# Reading substitutions in a minibinder for ribonuclease VapC

The starting design is a 90-residue helical minibinder that lays its third helix against ribonuclease VapC from Thiomonas arsenitoxydans, with support from its second and fourth helices. Structures and changes in binding alike come from computer prediction, not laboratory measurement.

Target sequence: MVDSSAWLEYFADGPSAEHFAPIIEKPEALLVPTITLFEVFKRVAVQRDENDAIACVAVMQQGEVVPIDAARALQAAKLSLKHRLPTADSLIYATAQQAGAELWTQNADFEGLPGVRHFSKARI

Starting design: SVPVTEEDFELARRLIERAFEALRERGLAETAEKHADIIARIKDRGSKIRAMLIHARAFAHVIMRRDGATPALEEIFREAKRLMKKYIQQ

Folding the sequences together gives this model.
Amino acid sequence: MVDSSAWLEYFADGPSAEHFAPIIEKPEALLVPTITLFEVFKRVAVQRDENDAIACVAVMQQGEVVPIDAARALQAAKLSLKHRLPTADSLIYATAQQAGAELWTQNADFEGLPGVRHFSKARI
Amino acid sequence: SVPVTEEDFELARRLIERAFEALRERGLAETAEKHADIIARIKDRGSKIRAMLIHARAFAHVIMRRDGATPALEEIFREAKRLMKKYIQQ
Repeated sequence: MVDSSAWLEYFADGPSAEHFAPIIEKPEALLVPTITLFEVFKRVAVQRDENDAIACVAVMQQGEVVPIDAARALQAAKLSLKHRLPTADSLIYATAQQAGAELWTQNADFEGLPGVRHFSKARI
Repeated sequence: SVPVTEEDFELARRLIERAFEALRERGLAETAEKHADIIARIKDRGSKIRAMLIHARAFAHVIMRRDGATPALEEIFREAKRLMKKYIQQ
């Protein structure tokens, strides 16, 4: 899995896009939580326009879209309290944990957590 | 926001069409048609060129990771990234 920070870096072809490309570009093995679709759509629609957002989320949906059920919501609440995670981050992390999937991210909120591969944002 | 030149728009269109053809040749026609329909509905040229480039870059590299690189796929990837520097990167 990746979080929205990784998707946004990938679509912008930013300095860290190469870190996330290997996992993003294997859609048959890629999990996509619905909260990540929400975050990318909203961010791209505000920064560019809705047509751009539609195009981005179309690429994302080549992966397996994973909905948030009651069990995941409650697990996310526990993880949010335990690790002091914001709501969206806790939902993403709960989905990764339940699937036994490693989470690749450049979001500092996940740094040091079990099952997370964290990349510092490239500067320059 | 850079004005979209006719030359760049036509090049991006050819890149995505080549990427879709590569998908069809490999048994992924349904994926190619789905994404072709999404792009075809975009009327704004700025949005359309960005969508074409995002999809061309992604699909060329997805295919190369799955089935191995070819000079044609590498060209699609390189040219899409070059145009992305102009139309997507600040």

The site is mostly helical and rich in acidic residues. Binder Arg50 forms salt bridges with target Asp49 and Asp52, binder Arg57 with target Asp13 and Glu25, binder Arg65 with target Glu25, and binder Lys81 with target Asp13. Among these charged pairs, binder Ile54 rests on target Phe11 and binder His55 on target Val59. Each candidate below alters the best design so far and is compared with it.

## Ser47→Arg + His61→Leu

Binder Ser47 hydrogen-bonds to target Asp49 and lies against Asn51, while binder His61 hydrogen-bonds to target Glu25. With both replaced, predicted binding is much weaker, and the starting design stays.

The binder shifts to a different pose, where Arg47 pairs with target Asp13 and Glu25 and Leu61 finds no lasting partner. New salt bridges apparently do not compensate for losing the original arrangement, though either substitution could be responsible.

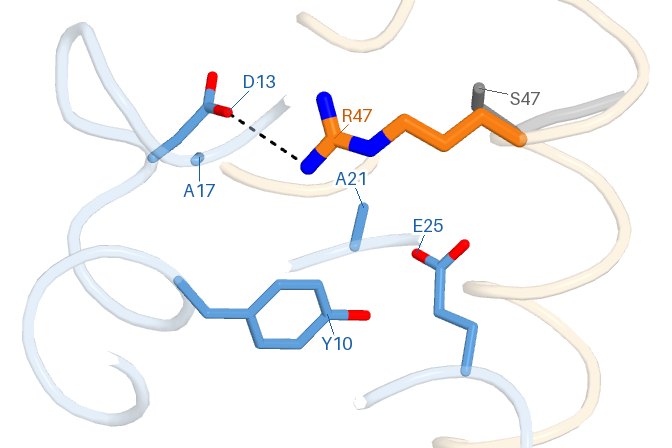
Ser47→Arg near target Asp13, Ala21 and Glu25, with the old binder laid onto the new pose, the old side chain gray, the new one orange and target residues blue. Dashes in these pictures mark polar contacts in a single prediction; the description keeps to bonds found in a majority of the models.

## Lys34→Tyr + Gln89→Asn

Binder Lys34 only grazes target Gln62, and binder Gln89 hydrogen-bonds to both the backbone and side chain of target Asp13. Predicted binding is stronger, making this the best design so far.

Tyr34 brushes target Ala58, Asn89 keeps the backbone hydrogen bond, and binder Arg50 now leans on target Arg48. These modest shifts do not clearly explain the gain. Both substitutions carry forward.

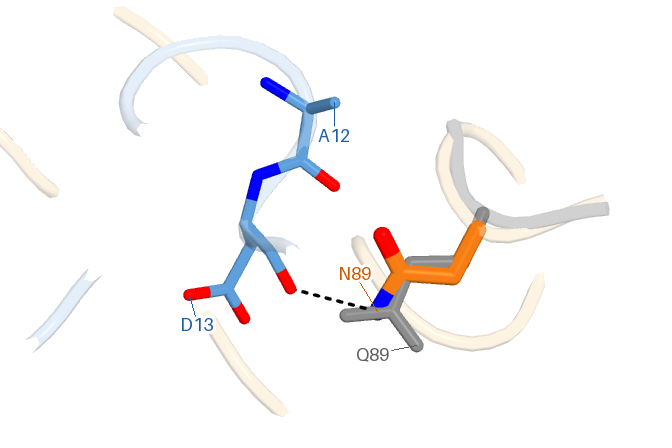
Gln89→Asn beside target Ala12 and Asp13.

## Ile88→Asp

Binder Ile88 sits against target Ala12, and its backbone hydrogen-bonds to target Arg48. The substitution leaves predicted binding far weaker and is dropped.

No reliable placement emerges for the binder. Aspartate probably suits this spot poorly because it replaces a nonpolar contact with a negative charge near target Asp13.

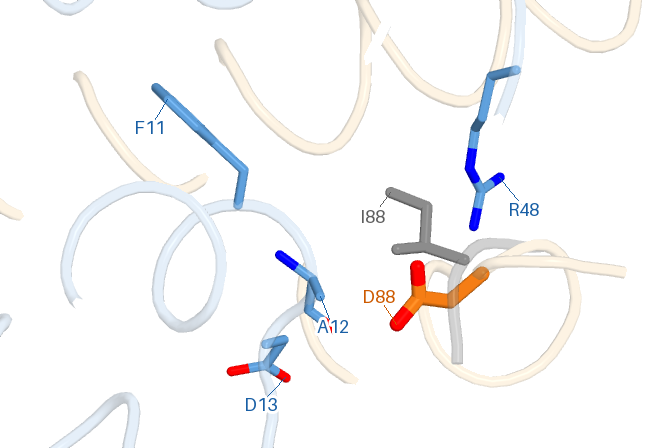
Ile88→Asp laid onto the earlier pose, near target Ala12, Asp13 and Arg48.

## His35→Phe

Binder His35 contacts target Ala58 and Gln62, hydrogen-bonding to the latter. Predicted binding is much weaker with phenylalanine, so histidine stays.

The modelled complex becomes uncertain. Phenylalanine is larger and less polar, and may fit poorly beside target Gln62, but the contacts do not establish the cause.

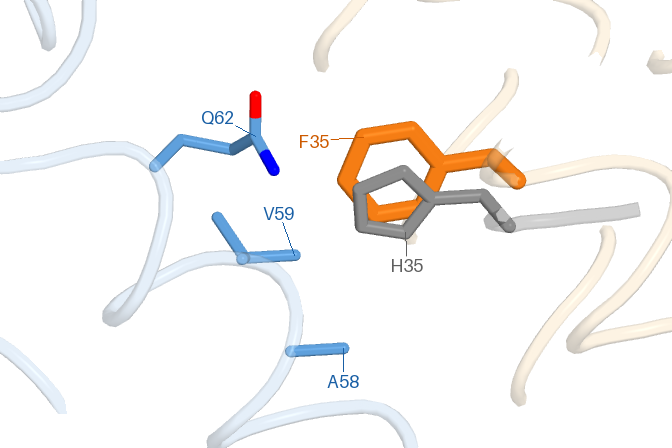
His35→Phe near target Ala58, Val59 and Gln62.

## Arg50→Lys + Arg65→Tyr

Binder Arg50 bridges target Asp49 and Asp52. Binder Arg65 pairs with target Glu25 and stretches along Pro22 and Lys26. This candidate's predicted binding is far weaker, and it is set aside.

Its position on the target is unresolved. Lysine keeps the charge but lacks arginine's broad hydrogen-bonding group, while tyrosine loses the charge altogether. Either could plausibly loosen the hold on the acidic surface.

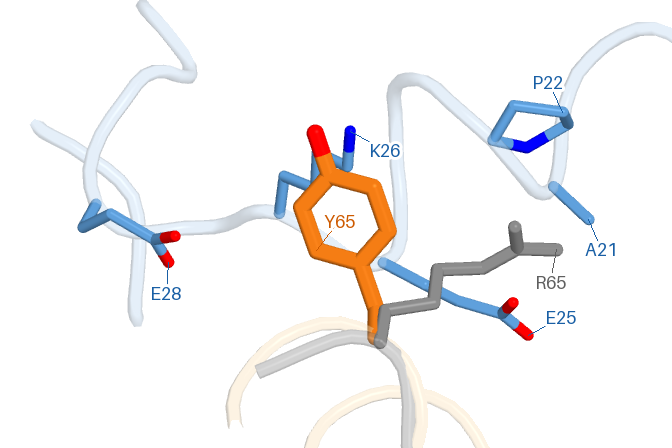
Arg65→Tyr laid onto the earlier pose, near target Pro22, Glu25 and Lys26.

## Arg65→Asn + Ile88→Gln

Binder Arg65 supplies a salt bridge to target Glu25, and binder Ile88 covers target Ala12. Replacing them gives much weaker predicted binding, so neither substitution is kept.

There is no dependable pose to inspect. Asparagine is short and neutral, and glutamine brings a polar group to a nonpolar contact, so both sites may suffer.

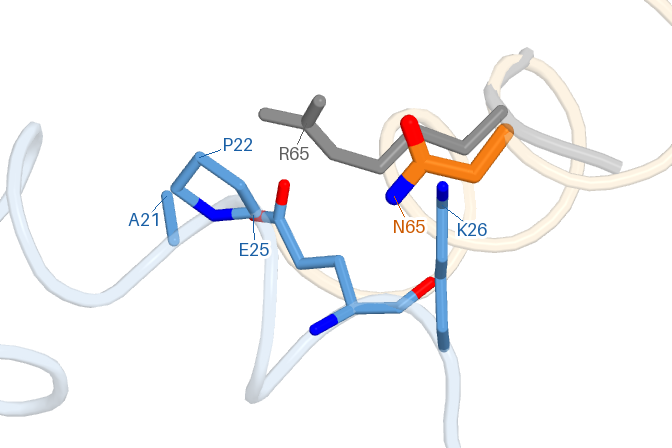
Arg65→Asn laid onto the earlier pose, near target Pro22, Glu25 and Lys26.

## Ser47→Ala + Ile88→Val

Binder Ser47 hydrogen-bonds to target Asp49, and binder Ile88 touches target Ala12. Predicted binding turns out far weaker, and the best design so far stands.

The binder no longer docks convincingly. Alanine lacks serine's hydroxyl, and valine is a carbon smaller than isoleucine. Even small trims seem costly here, although their effects cannot be separated.

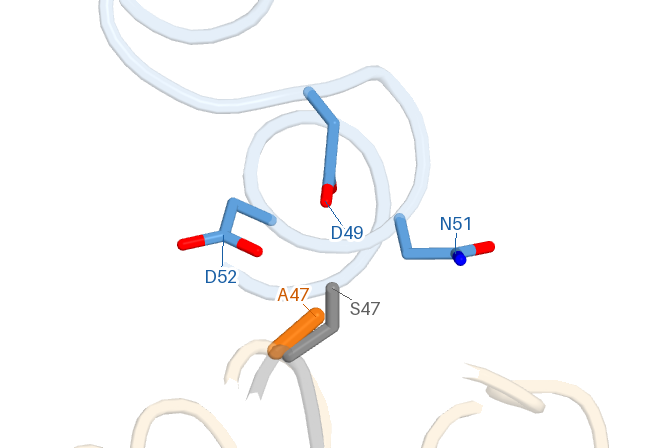
Ser47→Ala laid onto the earlier pose, near target Asp49, Asn51 and Asp52.

## Met84→Glu

Binder Met84 makes only glancing contact with target Phe11 and Asp13. With glutamate, predicted binding is much weaker, and methionine is retained.

The prediction settles on no trustworthy arrangement. A carboxylate here would likely repel target Asp13 and sit badly beside the Phe11 ring. A lightly touching position can still be particular about its chemistry.

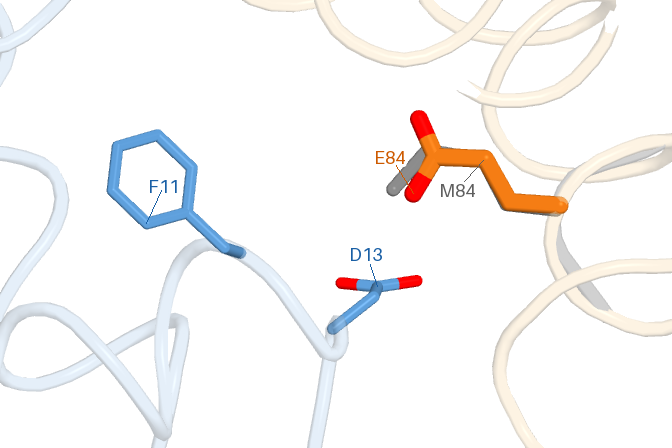
Met84→Glu laid onto the earlier pose, beside target Phe11 and Asp13.

## Val62→Leu + Asn89→Arg

Binder Val62 nestles against target Glu25 and Pro27, while binder Asn89 hydrogen-bonds to the backbone of target Asp13. The pair yields far weaker predicted binding and is discarded.

How the binder sits is now unclear. The longer leucine might crowd target Pro27, but this candidate alone cannot distinguish that from an effect of the arginine.

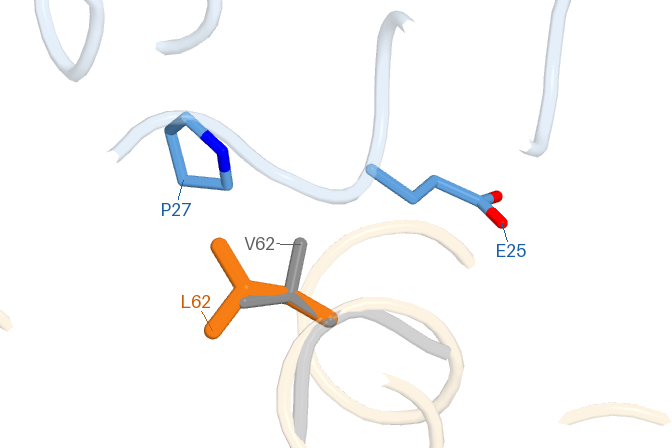
Val62→Leu laid onto the earlier pose, beside target Glu25 and Pro27.

## Arg50→Tyr

Binder Arg50 pairs with target Asp49 and Asp52 while lying against the like-charged Arg48. Predicted binding becomes much weaker, so arginine remains.

No well-defined complex results. The salt bridges probably outweigh any repulsion from target Arg48. Lysine also fared badly here, though alongside another substitution, so arginine's shape may matter as well as its charge.

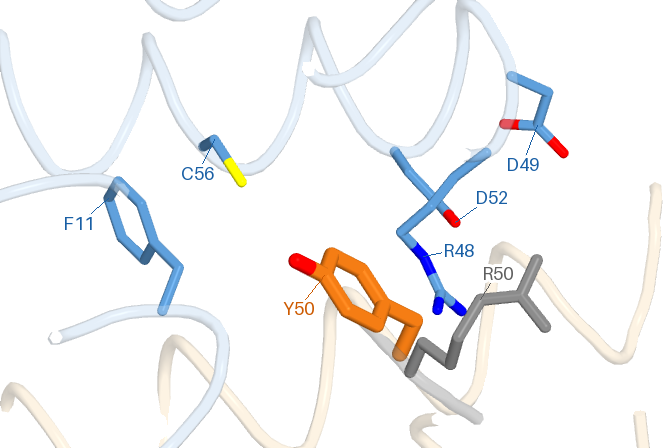
Arg50→Tyr near target Arg48, Asp49 and Asp52.

## Ile38→Tyr + Met84→Asp

Binder Ile38 skims the target's Ile54 and Ala58, and binder Met84 skims target Phe11 and Asp13. Far weaker predicted binding follows, and nothing carries forward.

The binding mode is uncertain. Aspartate repeats the negative charge that glutamate brought to position 84, which could be enough to explain the loss. Tyrosine's own effect remains unknown.

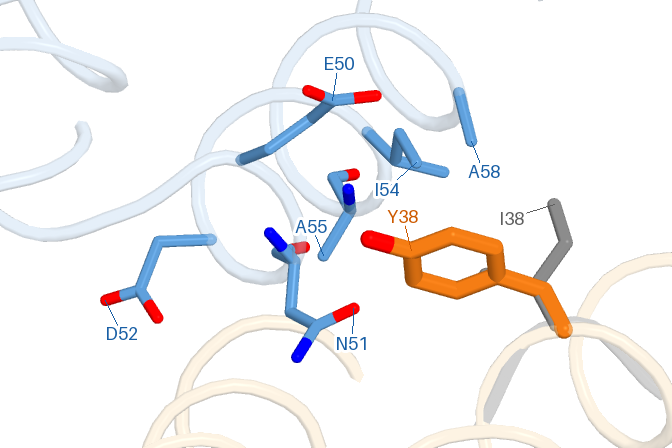
Ile38→Tyr laid onto the earlier pose, near target Asn51, Ile54 and Ala58.

## Arg57→Glu + Arg65→Glu

Binder Arg57 lies on target Tyr10, hydrogen-bonds to its backbone, and pairs with Asp13 and Glu25. Binder Arg65 also pairs with target Glu25. Reversing both charges makes predicted binding much weaker, and the arginines stay.

The binder cannot be placed with confidence. Attraction to the acidic patch presumably turns into repulsion, though each position's share is unknown.

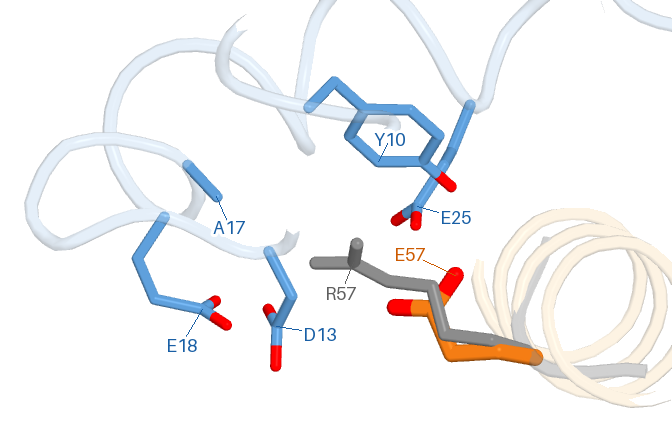
Arg57→Glu laid onto the earlier pose, near target Tyr10, Asp13 and Glu25.

## Ile54→Ala + Phe59→Met

Binder Ile54 presses on target Phe11, and binder Phe59 on target Gln62. Here predicted binding is far weaker, leaving the best design so far unchanged.

No credible pose is found. Alanine removes most of a nonpolar side chain, and methionine exchanges a rigid ring for a flexible chain. Either may leave the helix less well seated.

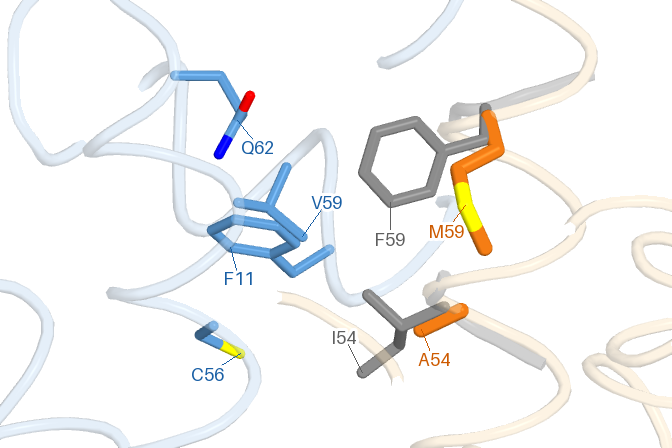
Ile54→Ala + Phe59→Met laid onto the earlier pose, near target Phe11, Val59 and Gln62.

## His35→Phe + Ala69→Ser

Binder His35 touches target Ala58 and hydrogen-bonds to Gln62, whereas binder Ala69 lies in a loop without persistent target contact. Predicted binding is much weaker, and both substitutions are dropped.

The pose is again in doubt. His35→Phe had this effect alone, so it likely accounts for the result, and serine offers no evident rescue.

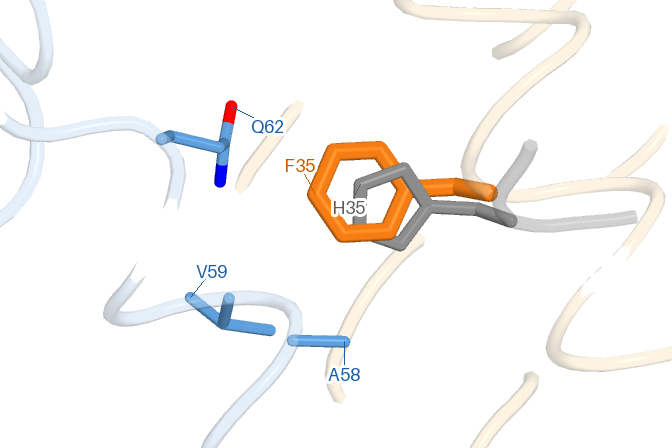
His35→Phe beside target Ala58, Val59 and Gln62.

## His55→Phe + Ala58→Ile

Binder His55 lies against target Ala55 and Val59, and the binder's Ala58 touches target Tyr10. This candidate shows stronger predicted binding and becomes the best design so far.

Phe55 keeps the same partners, while Ile58 reaches target Tyr10, Phe11 and Val59. Fuller coverage of this nonpolar patch is the likely benefit, although neither substitution can take sole credit. Binder Ile54 loses contact with target Phe11, and binder His35 loses its hydrogen bond to target Gln62, so that bond appears dispensable in this design.

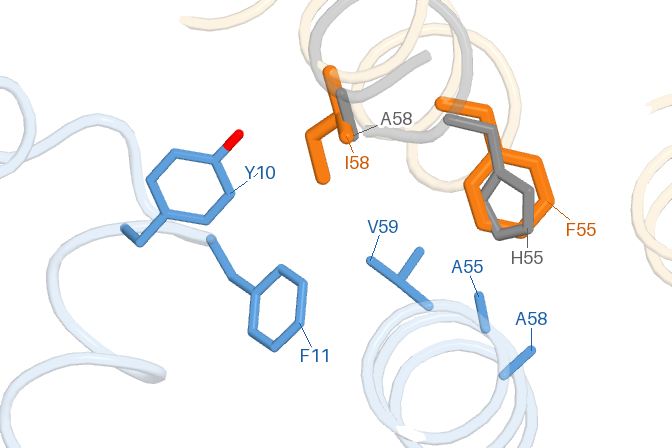
His55→Phe + Ala58→Ile among target Tyr10, Phe11, Ala55, Ala58 and Val59.

## Ile58→Tyr

Binder Ile58 contacts target Tyr10, Phe11 and Val59. With tyrosine, predicted binding is stronger, and the substitution carries forward.

Tyr58 keeps target Tyr10 and Val59 and extends to Ile24, Glu25 and Gln62. It gives up target Phe11, which binder Ile54 covers again, and binder Phe55 gains contact with target Ala58. The larger ring probably fills the space between target helices better, with a hydroxyl compatible with the polar rim.

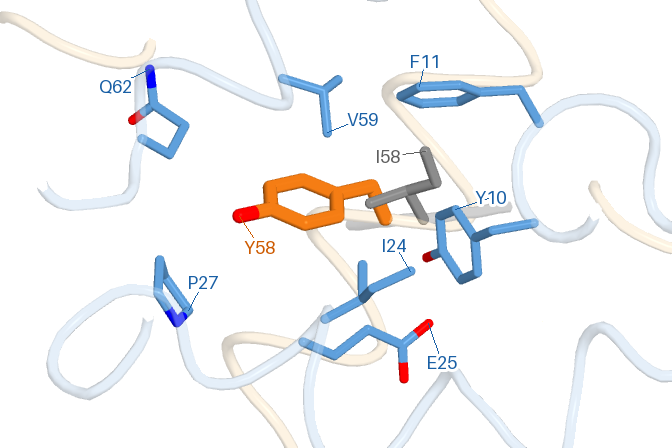
Ile58→Tyr among target Tyr10, Ile24, Glu25, Val59 and Gln62.

## Ile54→Val + Asn89→Arg

Binder Ile54 rests on target Phe11, and binder Asn89 touches target Asp13 and hydrogen-bonds to its backbone. Predicted binding is essentially unchanged, so the best design so far is retained.

Val54 still reaches target Phe11, and Arg89 adds a salt bridge to target Asp13. Both substitutions may be neutral, or their effects may cancel. Arginine being tolerated here points to Val62→Leu as the trouble in the earlier pairing, though the surrounding design has since changed.

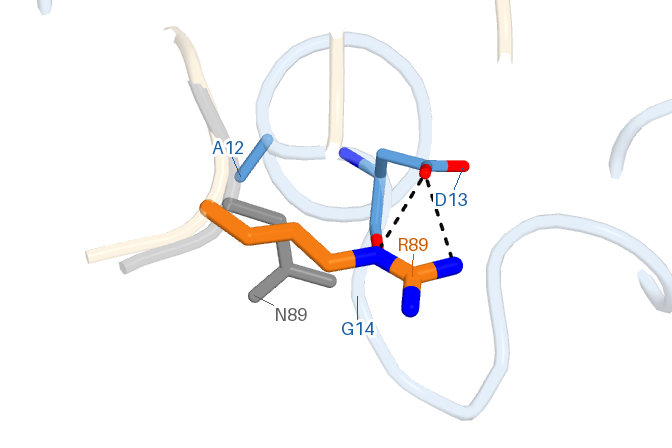
Asn89→Arg beside target Ala12, Asp13 and Gly14.

## The best design overall

The Ile58→Tyr candidate comes out best, differing from the start by Lys34→Tyr + His55→Phe + Ala58→Tyr + Gln89→Asn. Its predicted binding is far stronger than the starting design's, and its interface is modelled with confidence.

Final design: SVPVTEEDFELARRLIERAFEALRERGLAETAEYHADIIARIKDRGSKIRAMLIFARYFAHVIMRRDGATPALEEIFREAKRLMKKYINQ

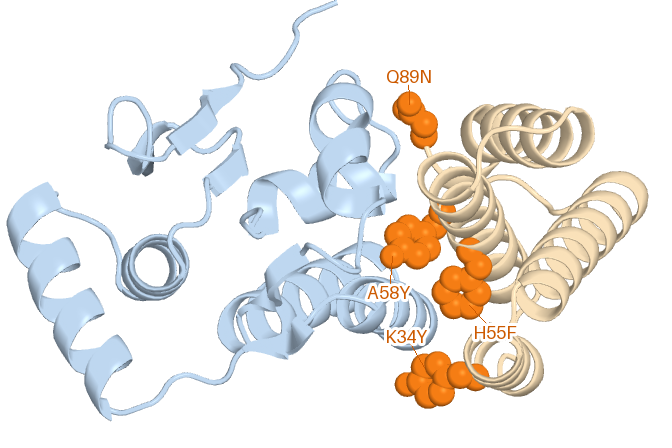
The whole final complex, with the target pale blue, the binder pale orange and side chains that differ from the start as orange spheres.

## What this target wants from a binder

The predictions favor a nonpolar, aromatic center flanked by positive charges. Tyrosine at binder position 58, spanning target Tyr10, Ile24 and Val59, is the clearest individual gain. Beside it, the favored design has phenylalanine at 55 and a branched nonpolar residue at 54, over target Phe11.

Around that center, the predictions favor binder Arg50 facing target Asp49 and Asp52. They also support keeping binder Arg57 and Arg65 against the acidic patch around target Glu25, although these were only changed in pairs. Binder Lys81 meets target Asp13 and Glu18 but was never varied.

At the edges, binder His35, Met84 and Ile88 are worth keeping, as are Ser47, His61 and Val62 on less direct evidence. Position 89 appears to accept several polar side chains. The predictions argue against acidic residues at binder positions 84 and 88, phenylalanine at 35, and giving up the arginines that meet the target's carboxylates.